User: This nanobody is a starting design against an SRPBCC domain-containing protein from Arthrobacter. How does it sit?

Target: MTDRIHLSGRARCSPQVLWHTLVDNRAAWWPDMDFAPHPGAPLQERWMEDGVEHISRGTVLAVAPEKLLSFRWTAPDWEAHTVVSFELIPADDDGGGSGGATDVAVTESGFSGLKSGPELSEAHREGWAFHLANLIEQAEK

Starting design: EVQLVESGGGLVQTGDSLRLSCAASGSSSSSYMMAWFRQAPGKQRELVARVTGTGDTFYADFAKVRFTISRDTAKQTVYLQMSSLRPEDTAVYYCAVLKGMLLYWGQGTQVTVSS

The predicted pose of the binder on its target:
Amino acid sequence: MTDRIHLSGRARCSPQVLWHTLVDNRAAWWPDMDFAPHPGAPLQERWMEDGVEHISRGTVLAVAPEKLLSFRWTAPDWEAHTVVSFELIPADDDGGGSGGATDVAVTESGFSGLKSGPELSEAHREGWAFHLANLIEQAEK
Amino acid sequence: EVQLVESGGGLVQTGDSLRLSCAASGSSSSSYMMAWFRQAPGKQRELVARVTGTGDTFYADFAKVRFTISRDTAKQTVYLQMSSLRPEDTAVYYCAVLKGMLLYWGQGTQVTVSS
């Protein structure tokens, strides 16, 4: 049983560019998500399926510009919240040229508090893989 | 539940073009990420291209020059225009939609490129 997801990648851009993409240009890679990047701010992911609205809700926990974004969230059928963190770490730029490189990791934990935790963890792993790739590619444009 | 139906695959020769279509039935949403993936025999599924709800596109390196992704939001349909096809493009091509954190897959359409 896996209580957490941890995926990472490397963007060929500075932490400043990646941070801008992550929080200020969010519509380009995660358009369903809405939040202001301040601790305590409400967070909402919303989409429509077959005329039915699906809403996930949460709260921004931590914001350290160019370093860390963390939030917690839940959905109507969940018994608990999970916590998501994006961490940016400057990386060695061994040949990428100007602009540097940045490692980014996404972590989600707390699935053990959910009845369907294992299934949700596997689904979210696939979703985070897609989102993380989109984030990196958007930041490198 | 979203159902994704791919079409347009088939057997073609090196250098030919094909246009794949994927219709998202049972959904009224302008879903925000639609993508094409492919899986060749014995290989892992790989991204070909994706398009966001705002129309931004991204391509895998092998697809950048020869393939074009586009969407018709009113018909909830995504297209993959493939040109200058090569035998190495032989694969099952899958449509995918990301809604929130959930990735939905179509059944796939076979593309076979003979030399």

Expert: Structures and outcomes here all come from computer prediction, with nothing measured at the bench. Numbering is sequential along each chain, not an antibody scheme.

The binder lies against a helical face of the target. Its M33, A35, F37, L98 and L103 gather around target F130, while M101 in CDR3 nestles among target W73, H124, G127, W128 and H131. CDR2 meets target N134, E137, Q138 and K141, and the binder's N-terminus hydrogen-bonds to target E49 and D50. This design is the reference until a round betters it.

User: What happens with the swap M101V?

Expert: M101 occupies that largely aromatic pocket, and with valine the modelled interface deteriorates. V101 keeps target W73, H124 and W128 but loses G127 and H131. In this setting, the shorter side chain probably fills the pocket less well.

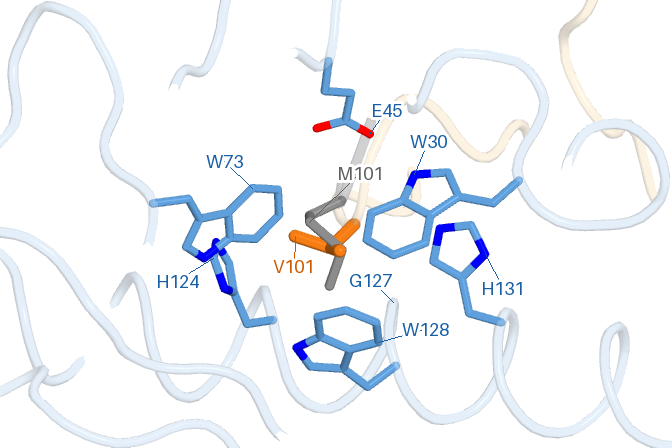
M101V, with the old side chain gray, the new one orange, and target residues including W73, W128 and H131 blue. Here and below, any dashes link polar atoms that lie close in one sampled model; the text follows the consensus of the predictions, so the two can differ.

User: What about R50M?

Expert: R50 in CDR2 hydrogen-bonds to target N134 and forms a salt bridge with E137. The modelled interface deteriorates sharply, and no reliable pose emerges. Methionine has neither the charge nor the hydrogen-bond donors, suggesting that these polar links anchor the binder.

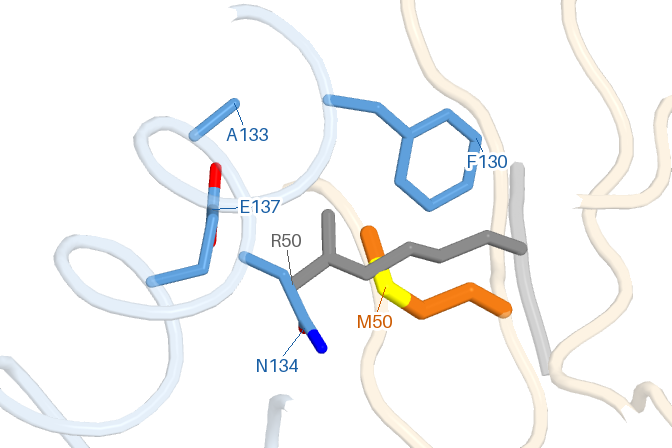
R50M beside target F130, N134 and E137.

User: And F58I/L98W/G100S/L102I together?

Expert: F58 rests on target E137, Q138 and K141, and L98 on F130 and H131. G100 bonds through its backbone to target D32 and H131, while L102 grazes A123. Here the modelled interface deteriorates greatly. I58 keeps only target E137, W98 keeps only F130, and I102 has no lasting contact, although S100 gains E45 and W47. Lost packing may be responsible, but no single swap can be blamed.

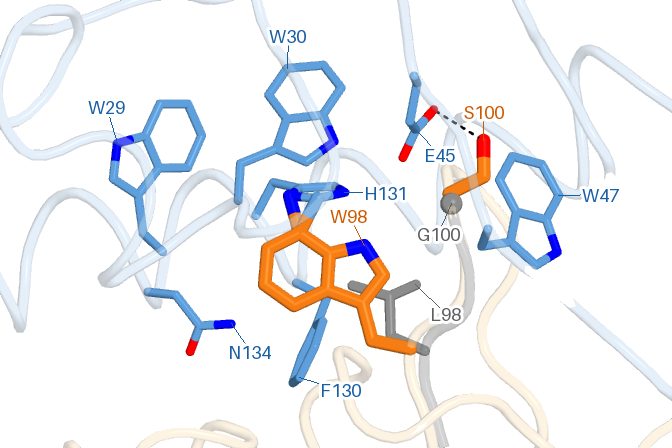
G100S and L98W near target E45, W47, F130 and H131.

User: How does T52I/K99Q/G100S fare?

Expert: T52 skims target A28, K99 lies on W47 and bonds to the M48 backbone, and G100 has its backbone bonds to D32 and H131. The modelled interface improves, making this the reference. I52 packs against target A28, and Q99 keeps W47 while bonding to E49. S100 trades the bond to target D32 for one to E45 and touches W47. Small or uncharged polar groups may suit this acidic strand, though the swaps' contributions cannot be separated.

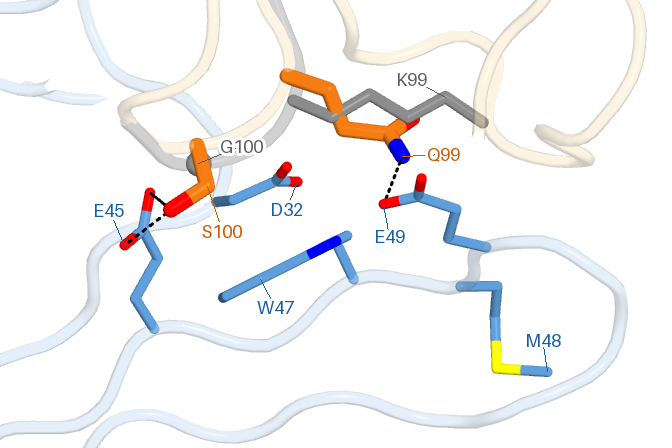
G100S and K99Q with target D32, E45, W47, M48 and E49.

User: What does D56N do on top of that?

Expert: D56 in CDR2 only brushes target Q138 and K141. With asparagine the modelled interface improves, and the swap is kept. N56 hydrogen-bonds to both and to the backbone of target A28, while binder I52 gains target W29, P31 and N134. An amide can donate hydrogen bonds as well as accept them, which probably helps seat CDR2.

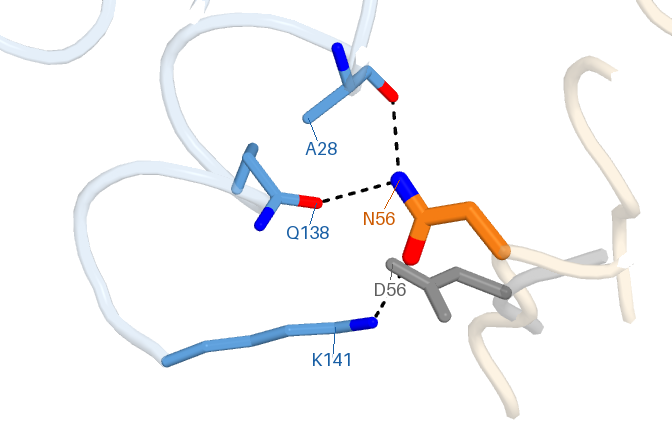
D56N among target A28, Q138 and K141.

User: And L103F?

Expert: L103 in CDR3 leans on target F130. This round, the modelled interface deteriorates. F103 reaches target E126 as well, but binder W105 loses its contact with F130, so the ring may crowd its neighbours.

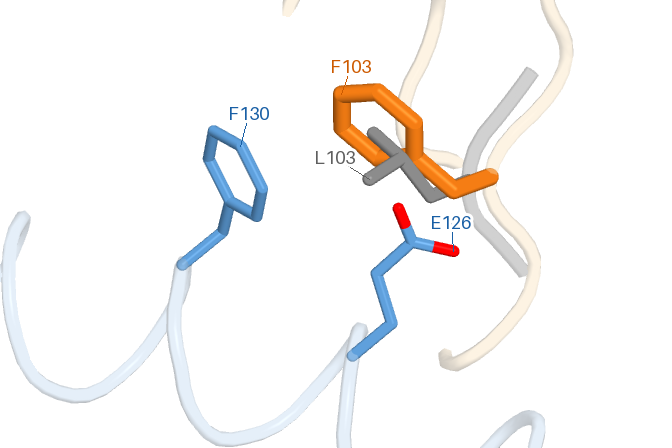
L103F next to target E126 and F130.

User: What comes of R50E/L98N/L103G?

Expert: R50 holds target N134 and E137, L98 touches H131, and L103 touches F130. The modelled interface deteriorates severely, leaving no trustworthy placement. Glutamate would plausibly repel target E137, and the other swaps remove hydrophobic surface, so all could contribute.

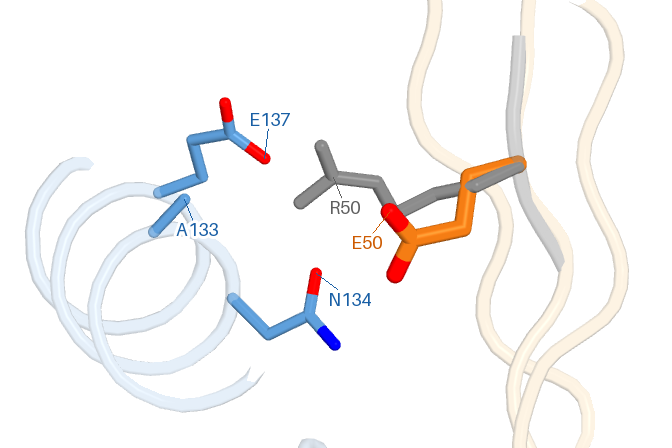
R50E laid onto the earlier design's pose, near target A133, N134 and E137.

User: How about S27H/M101Y/L103I?

Expert: S27 in CDR1 lightly touches target M48, E49 and D50, M101 fills its pocket, and L103 meets target F130. The modelled interface deteriorates. H27 stays peripheral and I103 adds target E126, but Y101 retains only W73 and H124. A rigid tyrosine may fit the pocket poorly, though this round does not isolate it.

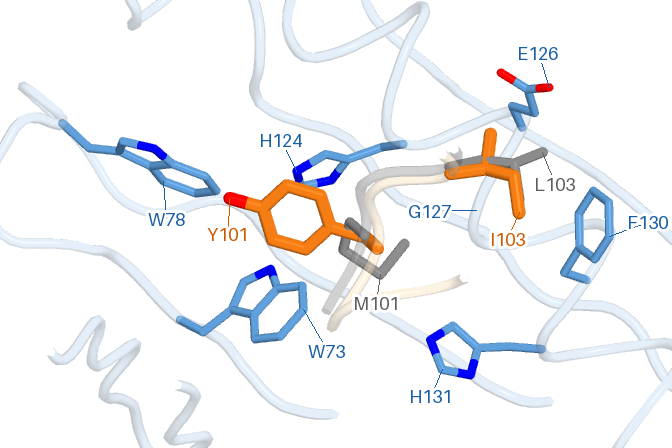
M101Y and L103I with target W73, H124, E126 and F130.

User: And Y32W/M101S/L103N?

Expert: Y32 in CDR1 grazes target P31 and D32, while M101 and L103 cover the pocket and target F130. The modelled interface deteriorates heavily, with no dependable pose to inspect. Polar residues at those two hydrophobic sites are a likely cost, but the tryptophan could matter too.

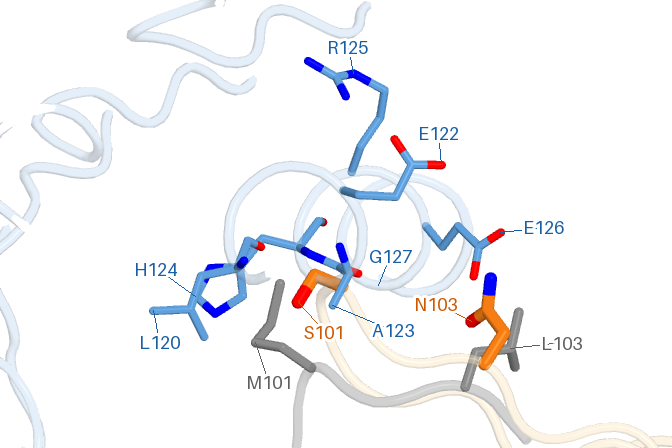
M101S and L103N laid onto the earlier design's pose, near target A123, H124, E126 and G127.

User: What does S28I/S30D/M33T/M101V give?

Expert: In CDR1, S28 skims target M48 and E49, S30 has no stable partner, and M33 touches F130. M101 sits in its pocket. Together these swaps make the modelled interface deteriorate. I28 and D30 make no lasting contact, T33 keeps target F130, and V101 loses H131. Binder S100 also slips off target W47, so looser CDR3 packing is one possible cause.

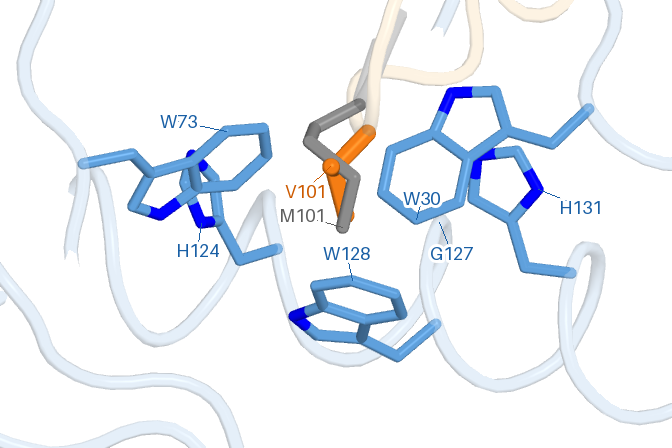
M101V surrounded by target W73, H124, G127, W128 and H131.

User: What about S27H alone?

Expert: S27 sits at the fringe of target M48, E49 and D50. The modelled interface is essentially unchanged, and the reference stays. H27 merely brushes target M48, so this position seems to contribute little. The earlier S27H/M101Y/L103I result therefore more likely reflects its CDR3 swaps.

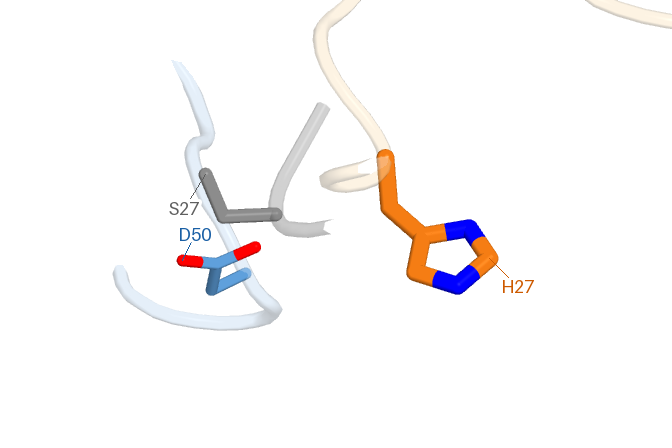
S27H near target D50, with the old binder laid onto the new pose.

User: And S31R?

Expert: S31 in CDR1 has no consistent contact with the target. The modelled interface improves, and R31 joins the reference. It packs against target P31 and D32 and forms a salt bridge with D32. Arginine's length and charge probably recruit an acidic loop residue that serine cannot reach.

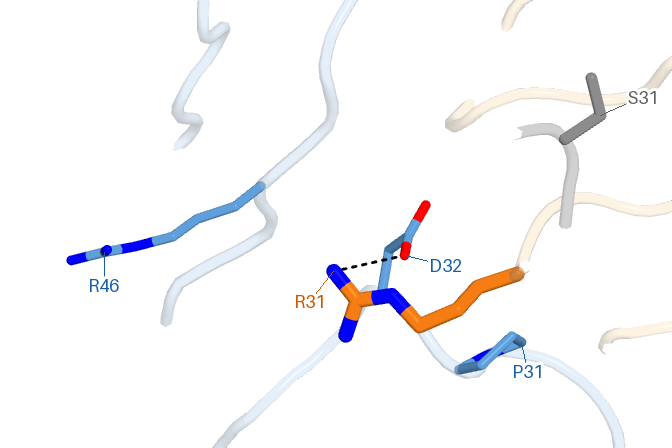
S31R near target P31, D32 and R46, with the old binder laid onto the new pose.

User: How does M101V behave in this reference?

Expert: M101 still touches target W73, H124, G127, W128 and H131. The modelled interface deteriorates. V101 misses target H131, binder R31 loses its salt bridge, and binder V2 and Y104 lose their bonds to target E49. Shortening this side chain alone may shift how the whole binder sits.

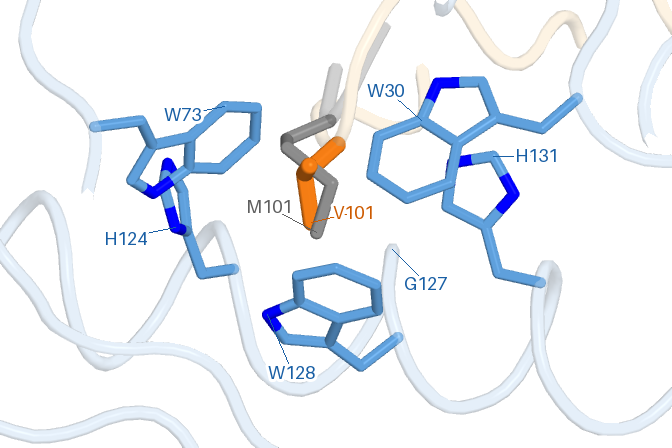
M101V with target W73, H124, W128 and H131.

User: What about M33I?

Expert: M33 rests against target F130, and with isoleucine the modelled interface deteriorates. I33 keeps that contact and adds target P31, but binder N56 loses its bonds to target A28 and Q138. In these surroundings, the branched side chain may nudge CDR2 out of place.

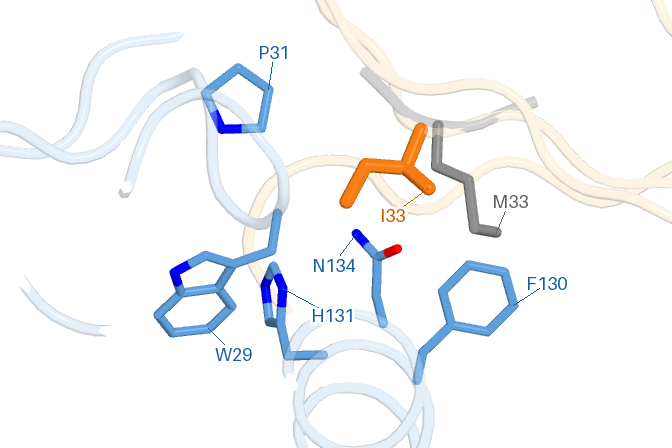
M33I near target W29, P31, F130 and N134.

User: And S28Y/R50H/F58N/S100Y?

Expert: S28 grazes target M48, R50 holds N134 and E137, F58 lies on E137, and S100 engages E45, W47 and H131. The modelled interface deteriorates markedly. Y28 and N58 keep similar contacts, and H50 still bonds to target N134 but loses the salt bridge. Y100 spreads onto target S56 and W73 but gives up the E45 hydrogen bond, and the binder's N-terminus lets go of target E49. The lost polar links probably outweigh the added packing.

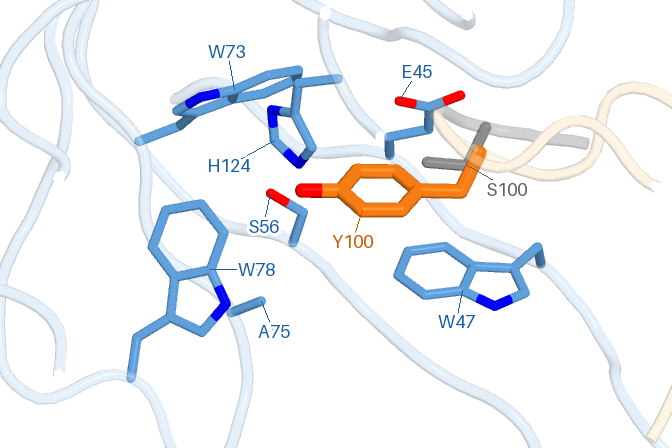
S100Y beside target E45, W47, S56 and W73.

User: What happens with Y32A/M33I/M101V/L102V?

Expert: Y32 now has no regular target contact, M33 touches target F130, M101 fills its pocket, and L102 brushes target E49. The modelled interface improves, and this becomes the reference. A32 stays clear of the target, I33 keeps F130, V102 packs against A123, and V101 reaches all of methionine's partners, including H131. Binder A35, L47 and R50 also close on target F130.

M33I and M101V are each unfavorable alone, so context matters. Trimming binder positions 32 and 102 may let the loops settle around the shorter residues, but no swap can take individual credit.

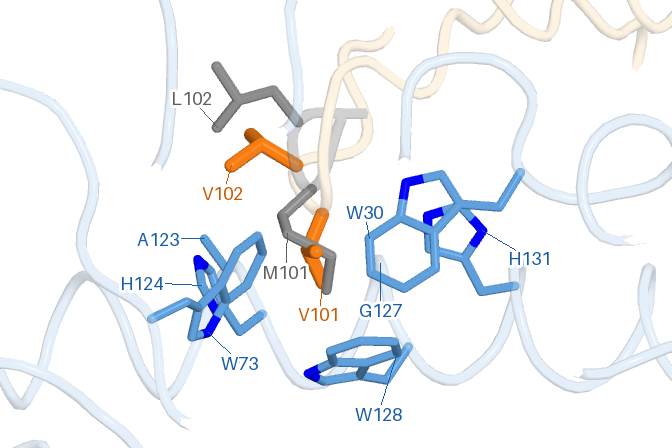
M101V and L102V with target W73, A123, H124, W128 and H131.

User: Which design is best overall?

Expert: The one carrying S31R/Y32A/M33I/T52I/D56N/K99Q/G100S/M101V/L102V. Its modelled interface improves greatly over the start and is predicted with confidence.

Final design: EVQLVESGGGLVQTGDSLRLSCAASGSSSSRAIMAWFRQAPGKQRELVARVIGTGNTFYADFAKVRFTISRDTAKQTVYLQMSSLRPEDTAVYYCAVLQSVVLYWGQGTQVTVSS

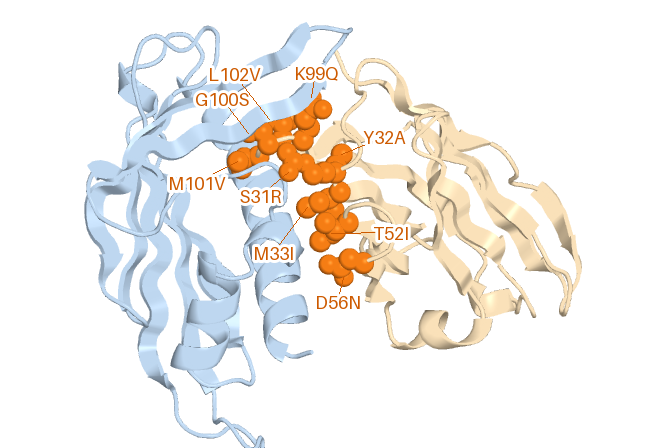
The whole final complex, with the target pale blue, the binder pale orange, and side chains that differ from the start as orange spheres.

User: So what does this target want from a binder?

Expert: The predictions favor a hydrophobic centre with polar anchors around it. Target F130 is enclosed by binder I33, A35, F37, L47, L98 and L103. The pocket lined by target W73, W128 and H131 suits a nonpolar, nonaromatic residue at binder position 101: methionine, or valine when accompanied by the swaps at 32, 33 and 102.

Around that centre, they favor arginine at binder position 50 for target N134 and E137, asparagine at 56 for target A28, Q138 and K141, and arginine at 31 for target D32. Binder I52, Q99 and S100 are favored as a set, supplying packing on target W29, P31 and W47 and hydrogen bonds to E45 and E49.

They argue against replacing binder R50, since every design without it fares far worse, and against phenylalanine at 103. Tyrosine at 101 and small polar residues at 101 or 103 also look unfavorable, though that evidence comes only from combined swaps. Binder positions 33 and 101 are best judged together with their neighbours, because a swap that is costly alone can belong to a better predicted fit.